# Mutating a minibinder against a DJ-1/PfpI family protein

The target is a DJ-1/PfpI family protein from Pseudomonadota.

Target sequence: MKLSDVLADGFDAIFYPGGHGPLWDLAEDADSKSLIETFASSDRLVGAVCHAPAVFRHTEGADGKPLVSGKTVTGFINTEEEGVSLTDVVPFLVEDMLKSNGGDYKKGDDWASFVVTDGKLVTGQNPTSSEDAAKKLLALI

Starting binder sequence: GIRIEDFSKIPEGKKILIIEVEYDKKNDRFVLRKYVLSRKGFEVIPGSEVYSKFKVKDKKDFLKIIKFFPIPSEIKNTYYNALNQ

Modelled complex:
């Protein structure tokens, strides 16, 4: 049994706050991937805001397809990344990654609060969305 | 970050696993930290820290990136405790 499986016991939800950090290390972290897949397969809440939806890059659903495939999702949008002049610095764009994984990607205006929920998956677009994402996750707990 | 009102709405006995990448200003490193979030607030999970090997060549790009990172952990605990009132 992996350490991530033991850690998952006793929690009702997993939540990834934003920031660019998830793009490099966390998106590729096998323990993080395993945790998300455990929470999703046990019908528990999974939330991610801003750049944190990067953690879904390699996650799979029970059918072996990307976890986000066919699900309504959001994350840091390409125009917001361009707005901070980091498009050419980041290893991938969150919006593009979610789309290429088959997500039904939705977005609001740059820097406006925007949160979507699909079953037990809660995603927020940007830092302004953090409070609303937390509220929506708590409404489902 | 999560607002204080969010903590008061957590049902008794429920726990949320928070996985956050933070900037450790004192040691100039990114660090992954795990927290238990419950009605009692944030509690760091001891010994769960993983320090990032992430490197950004251009200092101007690095400064833009840290803009989105949370406040350092010691200040963050004070901030979240104040919001958890």
């Amino acid at each position: 049994m992996k350490l991530s499986d033991v850690l998952a016991d006793g929690f009702d939800a997993i939540f990834y706050p934003g920031g660019h950090g998830p793009l490099w290390d966390l998106a590729e972290d096998a323990d993080s991937k395993s945790l998300i897949e455990t929470f999703a397969s046990s019908d528990r809440l999974v939330g991610a805001v801003c750049h944190a939806p990067a953690v879904f890059r390699h996650t799979e659903g029970a059918d072996g397809k990307p976890l986000v495939s066919g699900k309504t999702v959001t994350g840091f949008i390409n125009t917001e990344e361009e707005g901070v002049s980091l498009t050419d610095v980041v290893p991938f764009l969150v919006e593009d990654m979610l789309k290429s994984n088959g997500g039904d990607y939705k977005k609001g205006d740059d820097w406006a609060s925007f949160v979507v929920t699909d079953g037990k998956l809660v995603t927020g677009q940007n830092p302004t969305s953090s409070e609303d994402a937390a509220k929506k996750l708590l409404a489902l707990i | 970050g999560i607002r204080i009102e969010d903590f008061s709405k957590i049902p008794e006995g429920k726990k949320i696993l928070i996985i956050e990448v933070e900037y450790d200003k004192k040691n100039d490193r990114f660090v992954l930290r795990k927290y238990v979030l419950s009605r009692k607030g944030f509690e760091v999970i001891p010994g769960s820290e993983v320090y990032s090997k992430f490197k950004v060549k251009d200092k101007k790009d690095f400064l833009k990136i840290i803009k989105f990172f949370p406040i350092p952990s010691e200040i963050k605990n004070t901030y979240y405790n104040a919001l958890n009132q």

All structures and binding effects described here are computed rather than measured.

## Variant 1: p.Asn81Lys

Does p.Asn81Lys disrupt the binder's association with the target?

Result: No, predicted association is essentially unaffected. Neither asparagine nor lysine makes a steady target contact from this spot in the binder's second helix, which may be why the added charge matters little. The starting design remains the parent, meaning the best design so far.

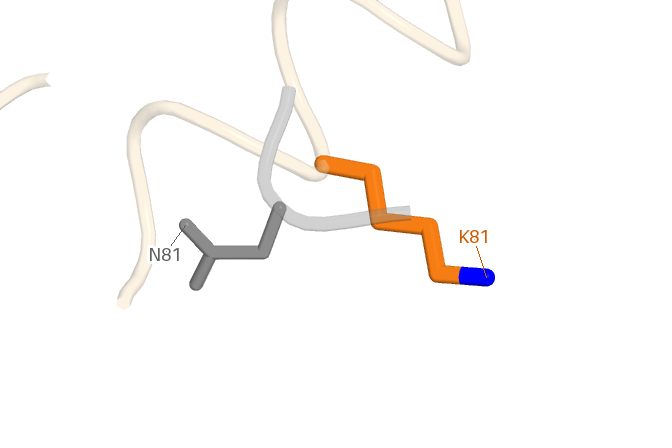
Overlay of p.Asn81Lys, with the old side chain gray and the new one orange; target residues, blue in close-ups, are too distant to appear. Throughout, dashed lines are the polar contacts of just the one model drawn; a bond that most other predictions lack is treated as absent in the text.

## Variant 2: p.Asp61Gln

Does p.Asp61Gln undermine what the parent already does well?

Result: Yes, it undermines predicted binding and is dropped. Asp61, in the binder's first helix, rests against the target's Leu86 and Val89, whereas glutamine finds no lasting partner. The shorter side chain may fit this loop better, and a new contact between binder Phe30 and target Gly21 does not compensate.

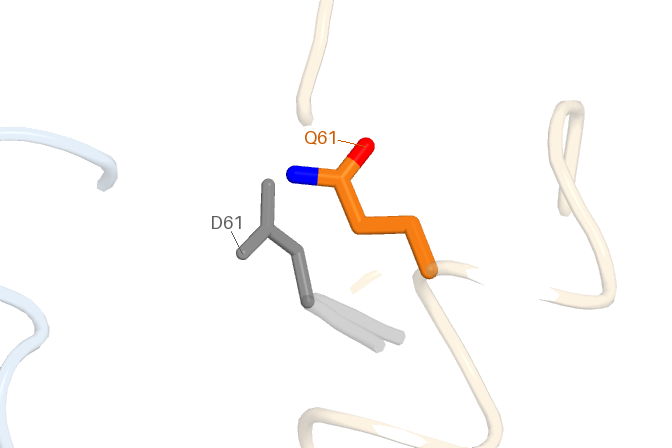
Overlay of p.Asp61Gln, with no target residue near enough to draw.

## Variant 3: p.Ser52Ala

Does p.Ser52Ala strengthen binding to the target?

Result: No, predicted binding gets much weaker, so the parent stays. Ser52, in a binder loop, hydrogen-bonds to the target's Asp25. Alanine lacks the hydroxyl and only grazes that residue, and binder Val21 also loses contact with target Pro22. The hydrogen bond probably anchors this loop.

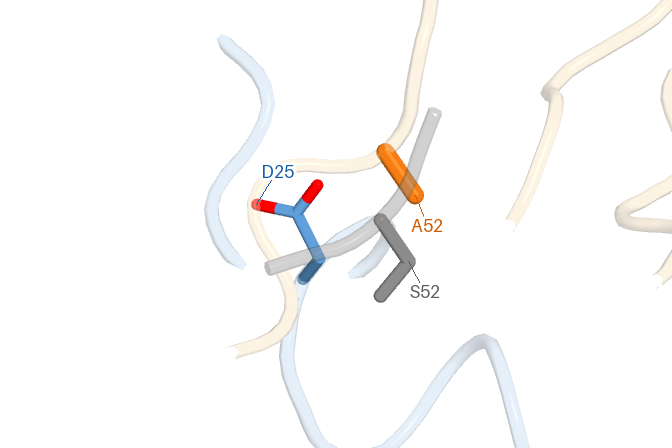
The p.Ser52Ala site beside target Asp25.

## Variant 4: p.Leu17Asn + p.Phe68Ser

What is the effect of p.Leu17Asn + p.Phe68Ser on binding?

Result: Negative, and strongly so in the prediction. In the parent's first strand, Leu17 pairs with the target's backbone and nestles among its Leu7, Phe11, Ile14, Leu35 and Phe39. Phe68, in the binder's first helix, meets target His20, Val84, Trp111 and Pro127.

The variant cannot be placed reliably on the target, so its contacts are unknown. Losing hydrophobic packing is a plausible cause, but neither mutation can be blamed alone. Both are dropped.

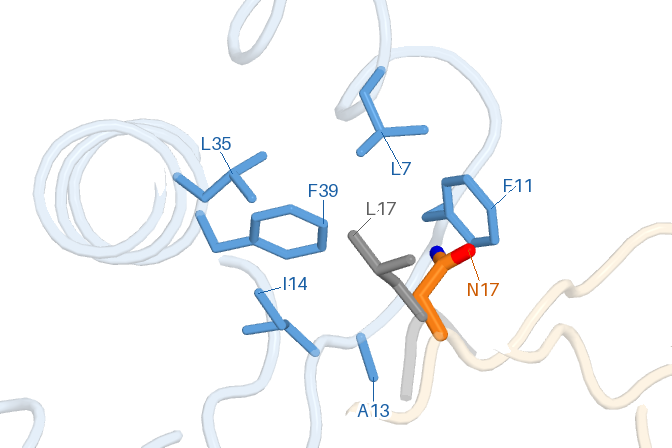
The p.Leu17Asn site laid onto the parent's pose, near target Leu7, Phe11, Ile14, Leu35 and Phe39.

## Variant 5: p.Lys9Val + p.Leu32Ser

Does p.Lys9Val + p.Leu32Ser improve binding, or is it a liability?

Result: It improves predicted binding, and both mutations enter the parent. Binder loop residue Lys9 only brushes target Leu138, and valine holds no steady contact. In the binder's second strand, Leu32 lies against target Leu26, which serine hardly reaches. Binder Phe30 gains contact with target Trp24, while binder Leu17 loses target Leu7. These shifts do not clearly explain the gain or show which mutation supplies it.

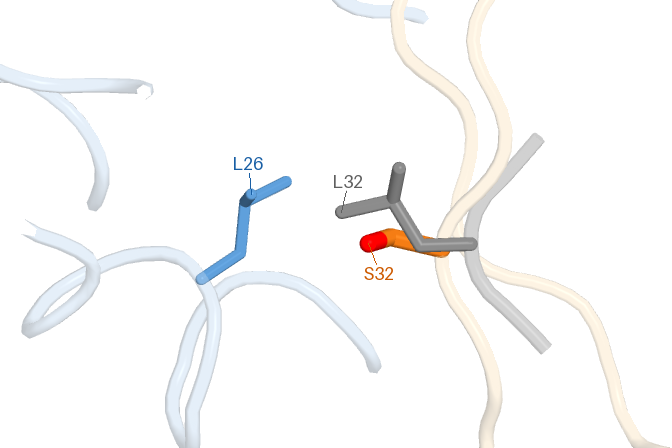
The p.Leu32Ser site beside target Leu26.

## Variant 6: p.Phe68Met

Does p.Phe68Met disrupt association with the target?

Result: No, modelled association is about the same, and the parent stays. The binder's Phe68 touches target His20, Cys50, His51, Phe76, Val84, Trp111 and Pro127. Methionine holds none of these steadily, and binder Ile65 loses target Leu86. The contacts do not explain why so much packing is dispensable.

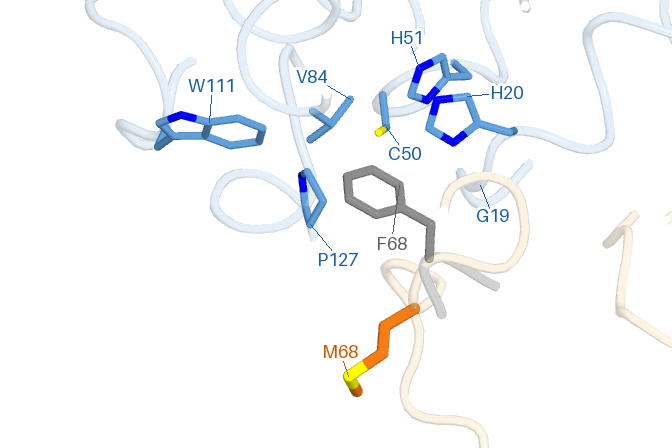
The p.Phe68Met site near target His20, Cys50, His51, Val84, Trp111 and Pro127.

## Variant 7: p.Phe69Met

Does p.Phe69Met undermine the parent's hold on the target?

Result: No, it keeps pace in predicted binding, though it is not adopted. Phe69, in a binder loop, lies across target Gly19, His20 and Gly21, while methionine just skims Gly19. Binder Phe30 and Phe68 also lose some packing. A new hydrogen bond from binder Lys64 to the backbone of target Val84 may offset the losses.

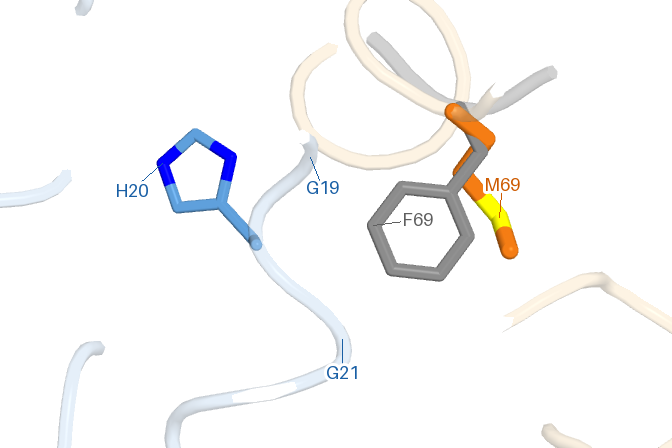
The p.Phe69Met site beside target Gly19, His20 and Gly21.

## Variant 8: p.Lys14Tyr + p.Leu17Arg

Does p.Lys14Tyr + p.Leu17Arg strengthen binding?

Result: No, computed binding gets far weaker, and both mutations are dropped. Tyrosine at binder loop position 14 still touches target Asp12 and Ile141 and adds Ala13, but forfeits lysine's salt bridge to Asp12. Arginine at binder position 17 keeps the backbone pairing but loses target Phe39, and binder Ile16, Ile19 and Lys34 lose contacts too. The broken salt bridge, a charge among hydrophobic residues, or both could be responsible.

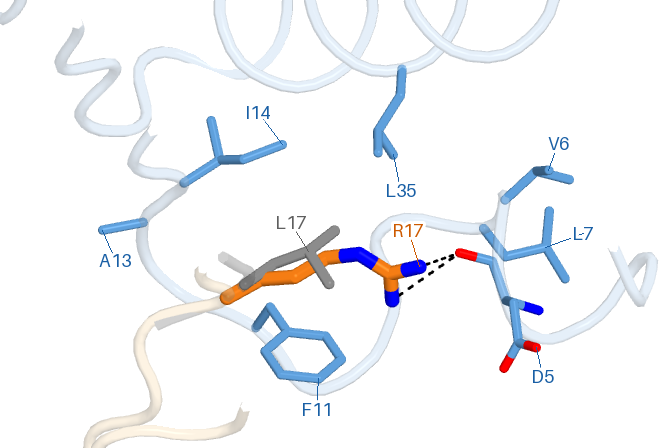
The p.Leu17Arg site near target Leu7, Phe11, Ala13, Ile14 and Leu35.

## Variant 9: p.Leu17Tyr

How does p.Leu17Tyr affect binding?

Result: Negatively, by a large predicted margin, so leucine stays. Tyrosine preserves the backbone bonds to target Ala13 and Phe15 and still touches Phe11, Ile14, Leu35 and Phe39. Elsewhere, binder Lys34 loses target Leu7 and binder Ser52 gains packing against target Asp25. These small changes hardly account for the drop; the pocket probably accommodates a bulky ring with a polar tip poorly.

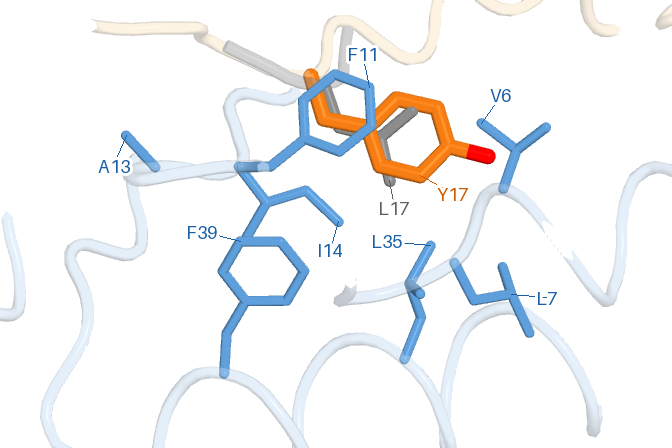
The p.Leu17Tyr site among target Phe11, Ile14, Leu35 and Phe39.

## Variant 10: p.Ile19Ser

Does p.Ile19Ser improve binding, or is it a liability?

Result: Neither; it is predicted to be neutral, and the parent stays. In the binder's first strand, serine keeps isoleucine's backbone bond to target Phe15 and contact with Tyr16, but loses Leu26. Binder Ser32 now touches that leucine and hydrogen-bonds to target Asp25, perhaps compensating for this and for contacts lost by binder Lys53 and Phe69.

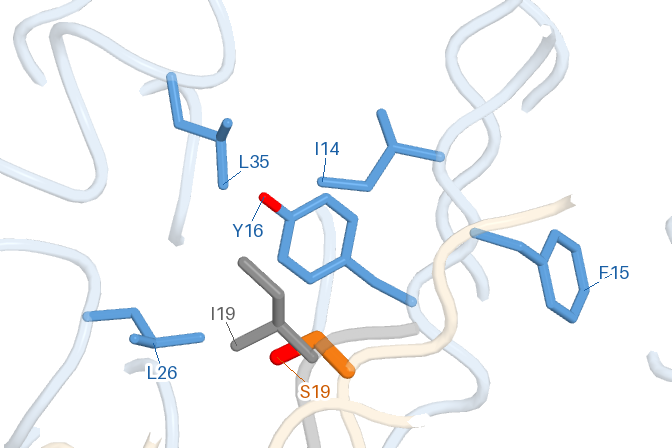
The p.Ile19Ser site near target Phe15, Tyr16 and Leu26.

## Variant 11: p.Tyr79Phe

Does p.Tyr79Phe disrupt the binder's association with the target?

Result: No, predicted association is about unchanged, and this variant is not adopted. Tyr79, in the binder's second helix, has no steady contact here, whereas phenylalanine settles against target Phe15, Ala134, Leu137 and Leu138. Binder Ile16, Thr78 and Asn81 gain contacts while Ile18, Phe68 and Phe69 lose some, so the effects may cancel.

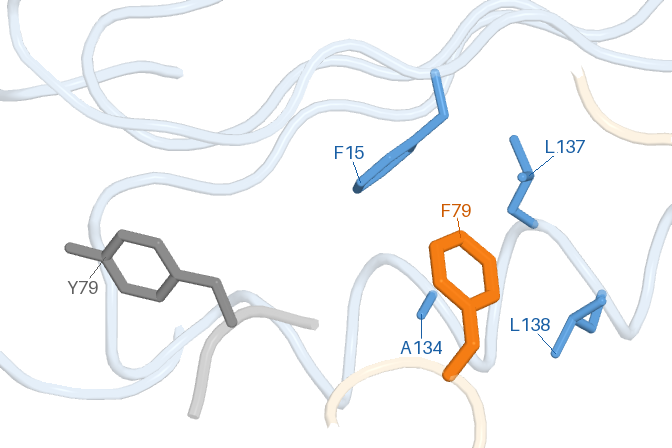
Overlay of p.Tyr79Phe near target Phe15, Ala134, Leu137 and Leu138.

## Variant 12: p.Phe30Met

Does p.Phe30Met undermine what the parent does well?

Result: No, modelled binding keeps pace, and the parent is retained. Both side chains reach target Trp24 from the binder's second strand, suggesting that either hydrophobic group can cover the tryptophan.

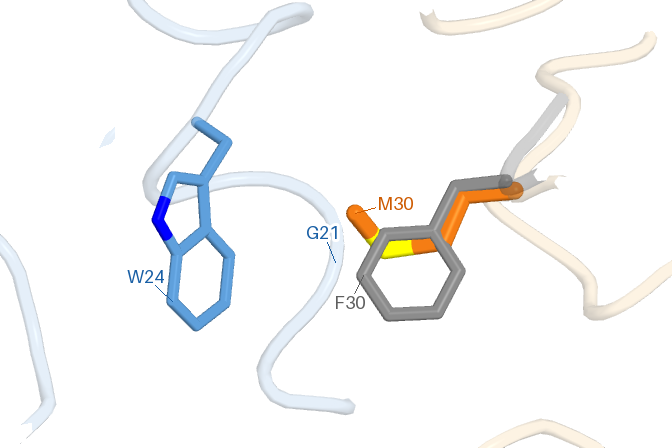
The p.Phe30Met site beside target Gly21 and Trp24.

## Variant 13: p.Glu20Asn

Does p.Glu20Asn strengthen binding to the target?

Result: Yes, it strengthens predicted binding and joins the parent. Both residues touch target Pro17 from the binder's first strand. Binder Pro70 now meets target Pro17 and Gly18, and binder Ile16 reaches target Leu137, although binder Phe68 and Phe69 lose some packing. A shorter, uncharged side chain may let its neighbours settle closer around the target's proline.

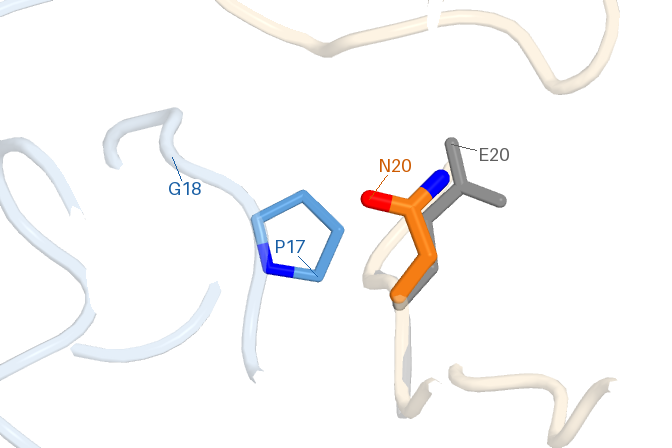
The p.Glu20Asn site beside target Pro17 and Gly18.

## Variant 14: p.Ala82Gln

What is the effect of p.Ala82Gln on binding?

Result: Negative, as computed, so alanine stays. Ala82, in the binder's second helix, sits against target Ala134 and Lys135, while glutamine makes no stable contact. Binder Lys15, Ile16 and Ile75 also lose contacts, though Pro11 gains some packing. The helices probably approach too closely here for a long side chain.

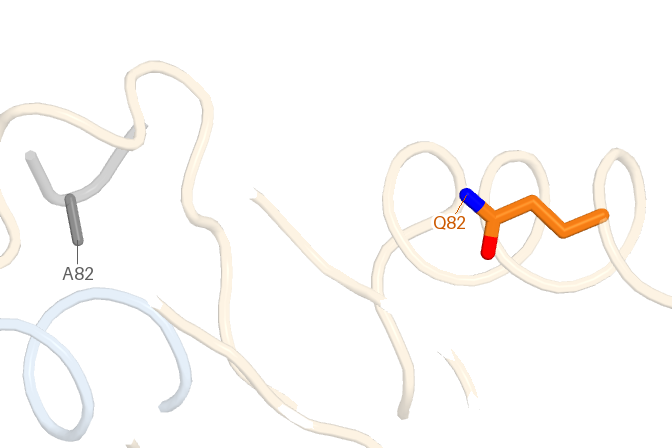
Overlay of p.Ala82Gln, with no target residue within drawing range.

## Variant 15: p.Phe68His

Is p.Phe68His an improvement or a liability?

Result: Neither; its predicted effect is neutral, and the parent stays. Histidine gives up phenylalanine's contacts with target His20, Phe76, Val84, Trp111 and Pro127 and merely brushes Gly19. As with methionine, this suggests that a residue with many neighbours need not be essential.

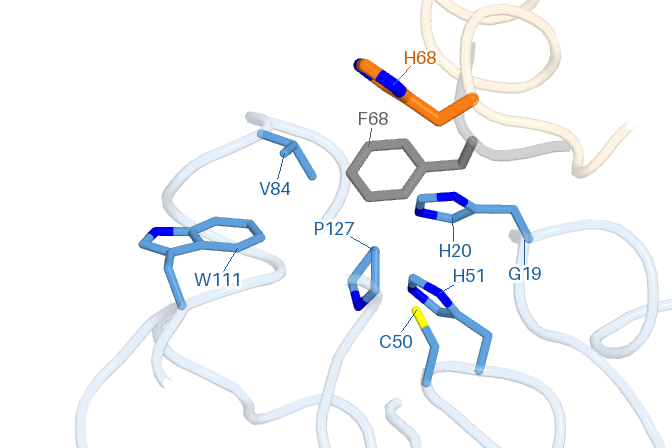
The p.Phe68His site near target Gly19, His20, Val84, Trp111 and Pro127.

## Variant 16: p.Gln85Asn

Does p.Gln85Asn disrupt association?

Result: No, association is expected to be largely unaffected, and glutamine is retained. At the binder's C-terminus, Gln85 hydrogen-bonds to target Glu131 and Lys135, while the shorter asparagine reaches only Glu131. A bond at a presumably mobile chain end may be worth little.

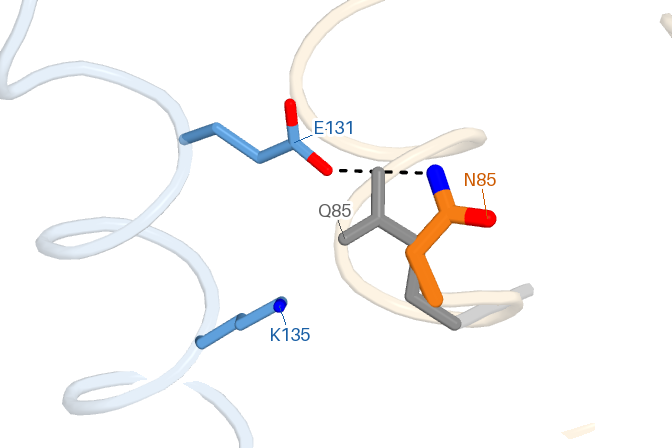
The p.Gln85Asn site beside target Glu131 and Lys135.

## Variant 17: p.Tyr79Phe

Does p.Tyr79Phe undermine a parent that now carries p.Glu20Asn?

Result: No, it builds on the parent's predicted binding and is kept. Here binder Tyr79 already lies against target Phe15, Ala134 and Leu138, and phenylalanine adds Leu137. Removing the hydroxyl plausibly suits this hydrophobic patch. Unlike in variant 11, no contacts are lost elsewhere, which may explain why the same mutation helps in this parent.

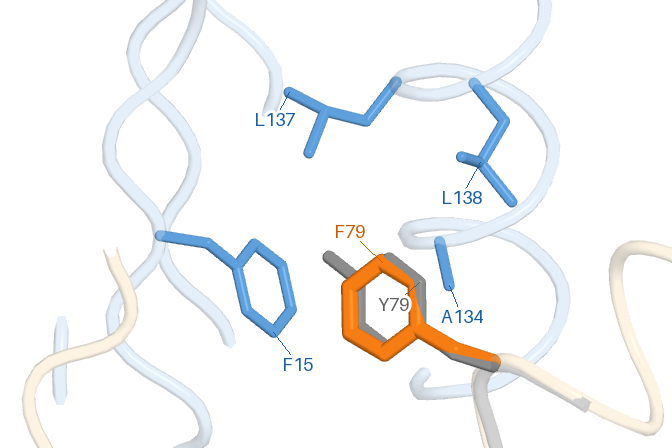
The p.Tyr79Phe site against target Phe15, Ala134, Leu137 and Leu138.

## The design and what the target wants

Variant 17 is the best overall. It carries p.Lys9Val + p.Glu20Asn + p.Leu32Ser + p.Tyr79Phe and is predicted to bind far better than the starting design.

Final sequence: GIRIEDFSVIPEGKKILIINVEYDKKNDRFVSRKYVLSRKGFEVIPGSEVYSKFKVKDKKDFLKIIKFFPIPSEIKNTFYNALNQ

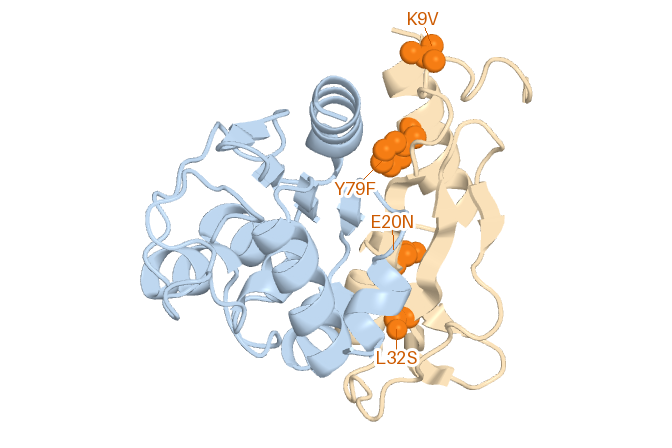
The final complex, with the target pale blue, the binder pale orange and the mutated side chains as orange spheres.

The predictions favor a binder strand whose residues 15, 17 and 19 pair with the target's backbone at Asp12, Ala13 and Phe15. They favor leucine at binder position 17, in the pocket formed by target Phe11, Ile14, Leu35 and Phe39, and serine at binder position 52 to hydrogen-bond with target Asp25. Elsewhere on the binder, they prefer aspartate at 61, a small residue at 82, uncharged asparagine at 20 and, in that background, phenylalanine at 79. Val9 and Ser32 are supported only as a pair.

Binder positions 19, 30, 68, 69, 81 and 85 tolerate the single mutations tried. The predictions argue against tyrosine at 17, removing the hydroxyl at 52, and glutamine at 61 or 82. Asparagine and arginine at 17 are also suspect, although each appears only alongside another mutation.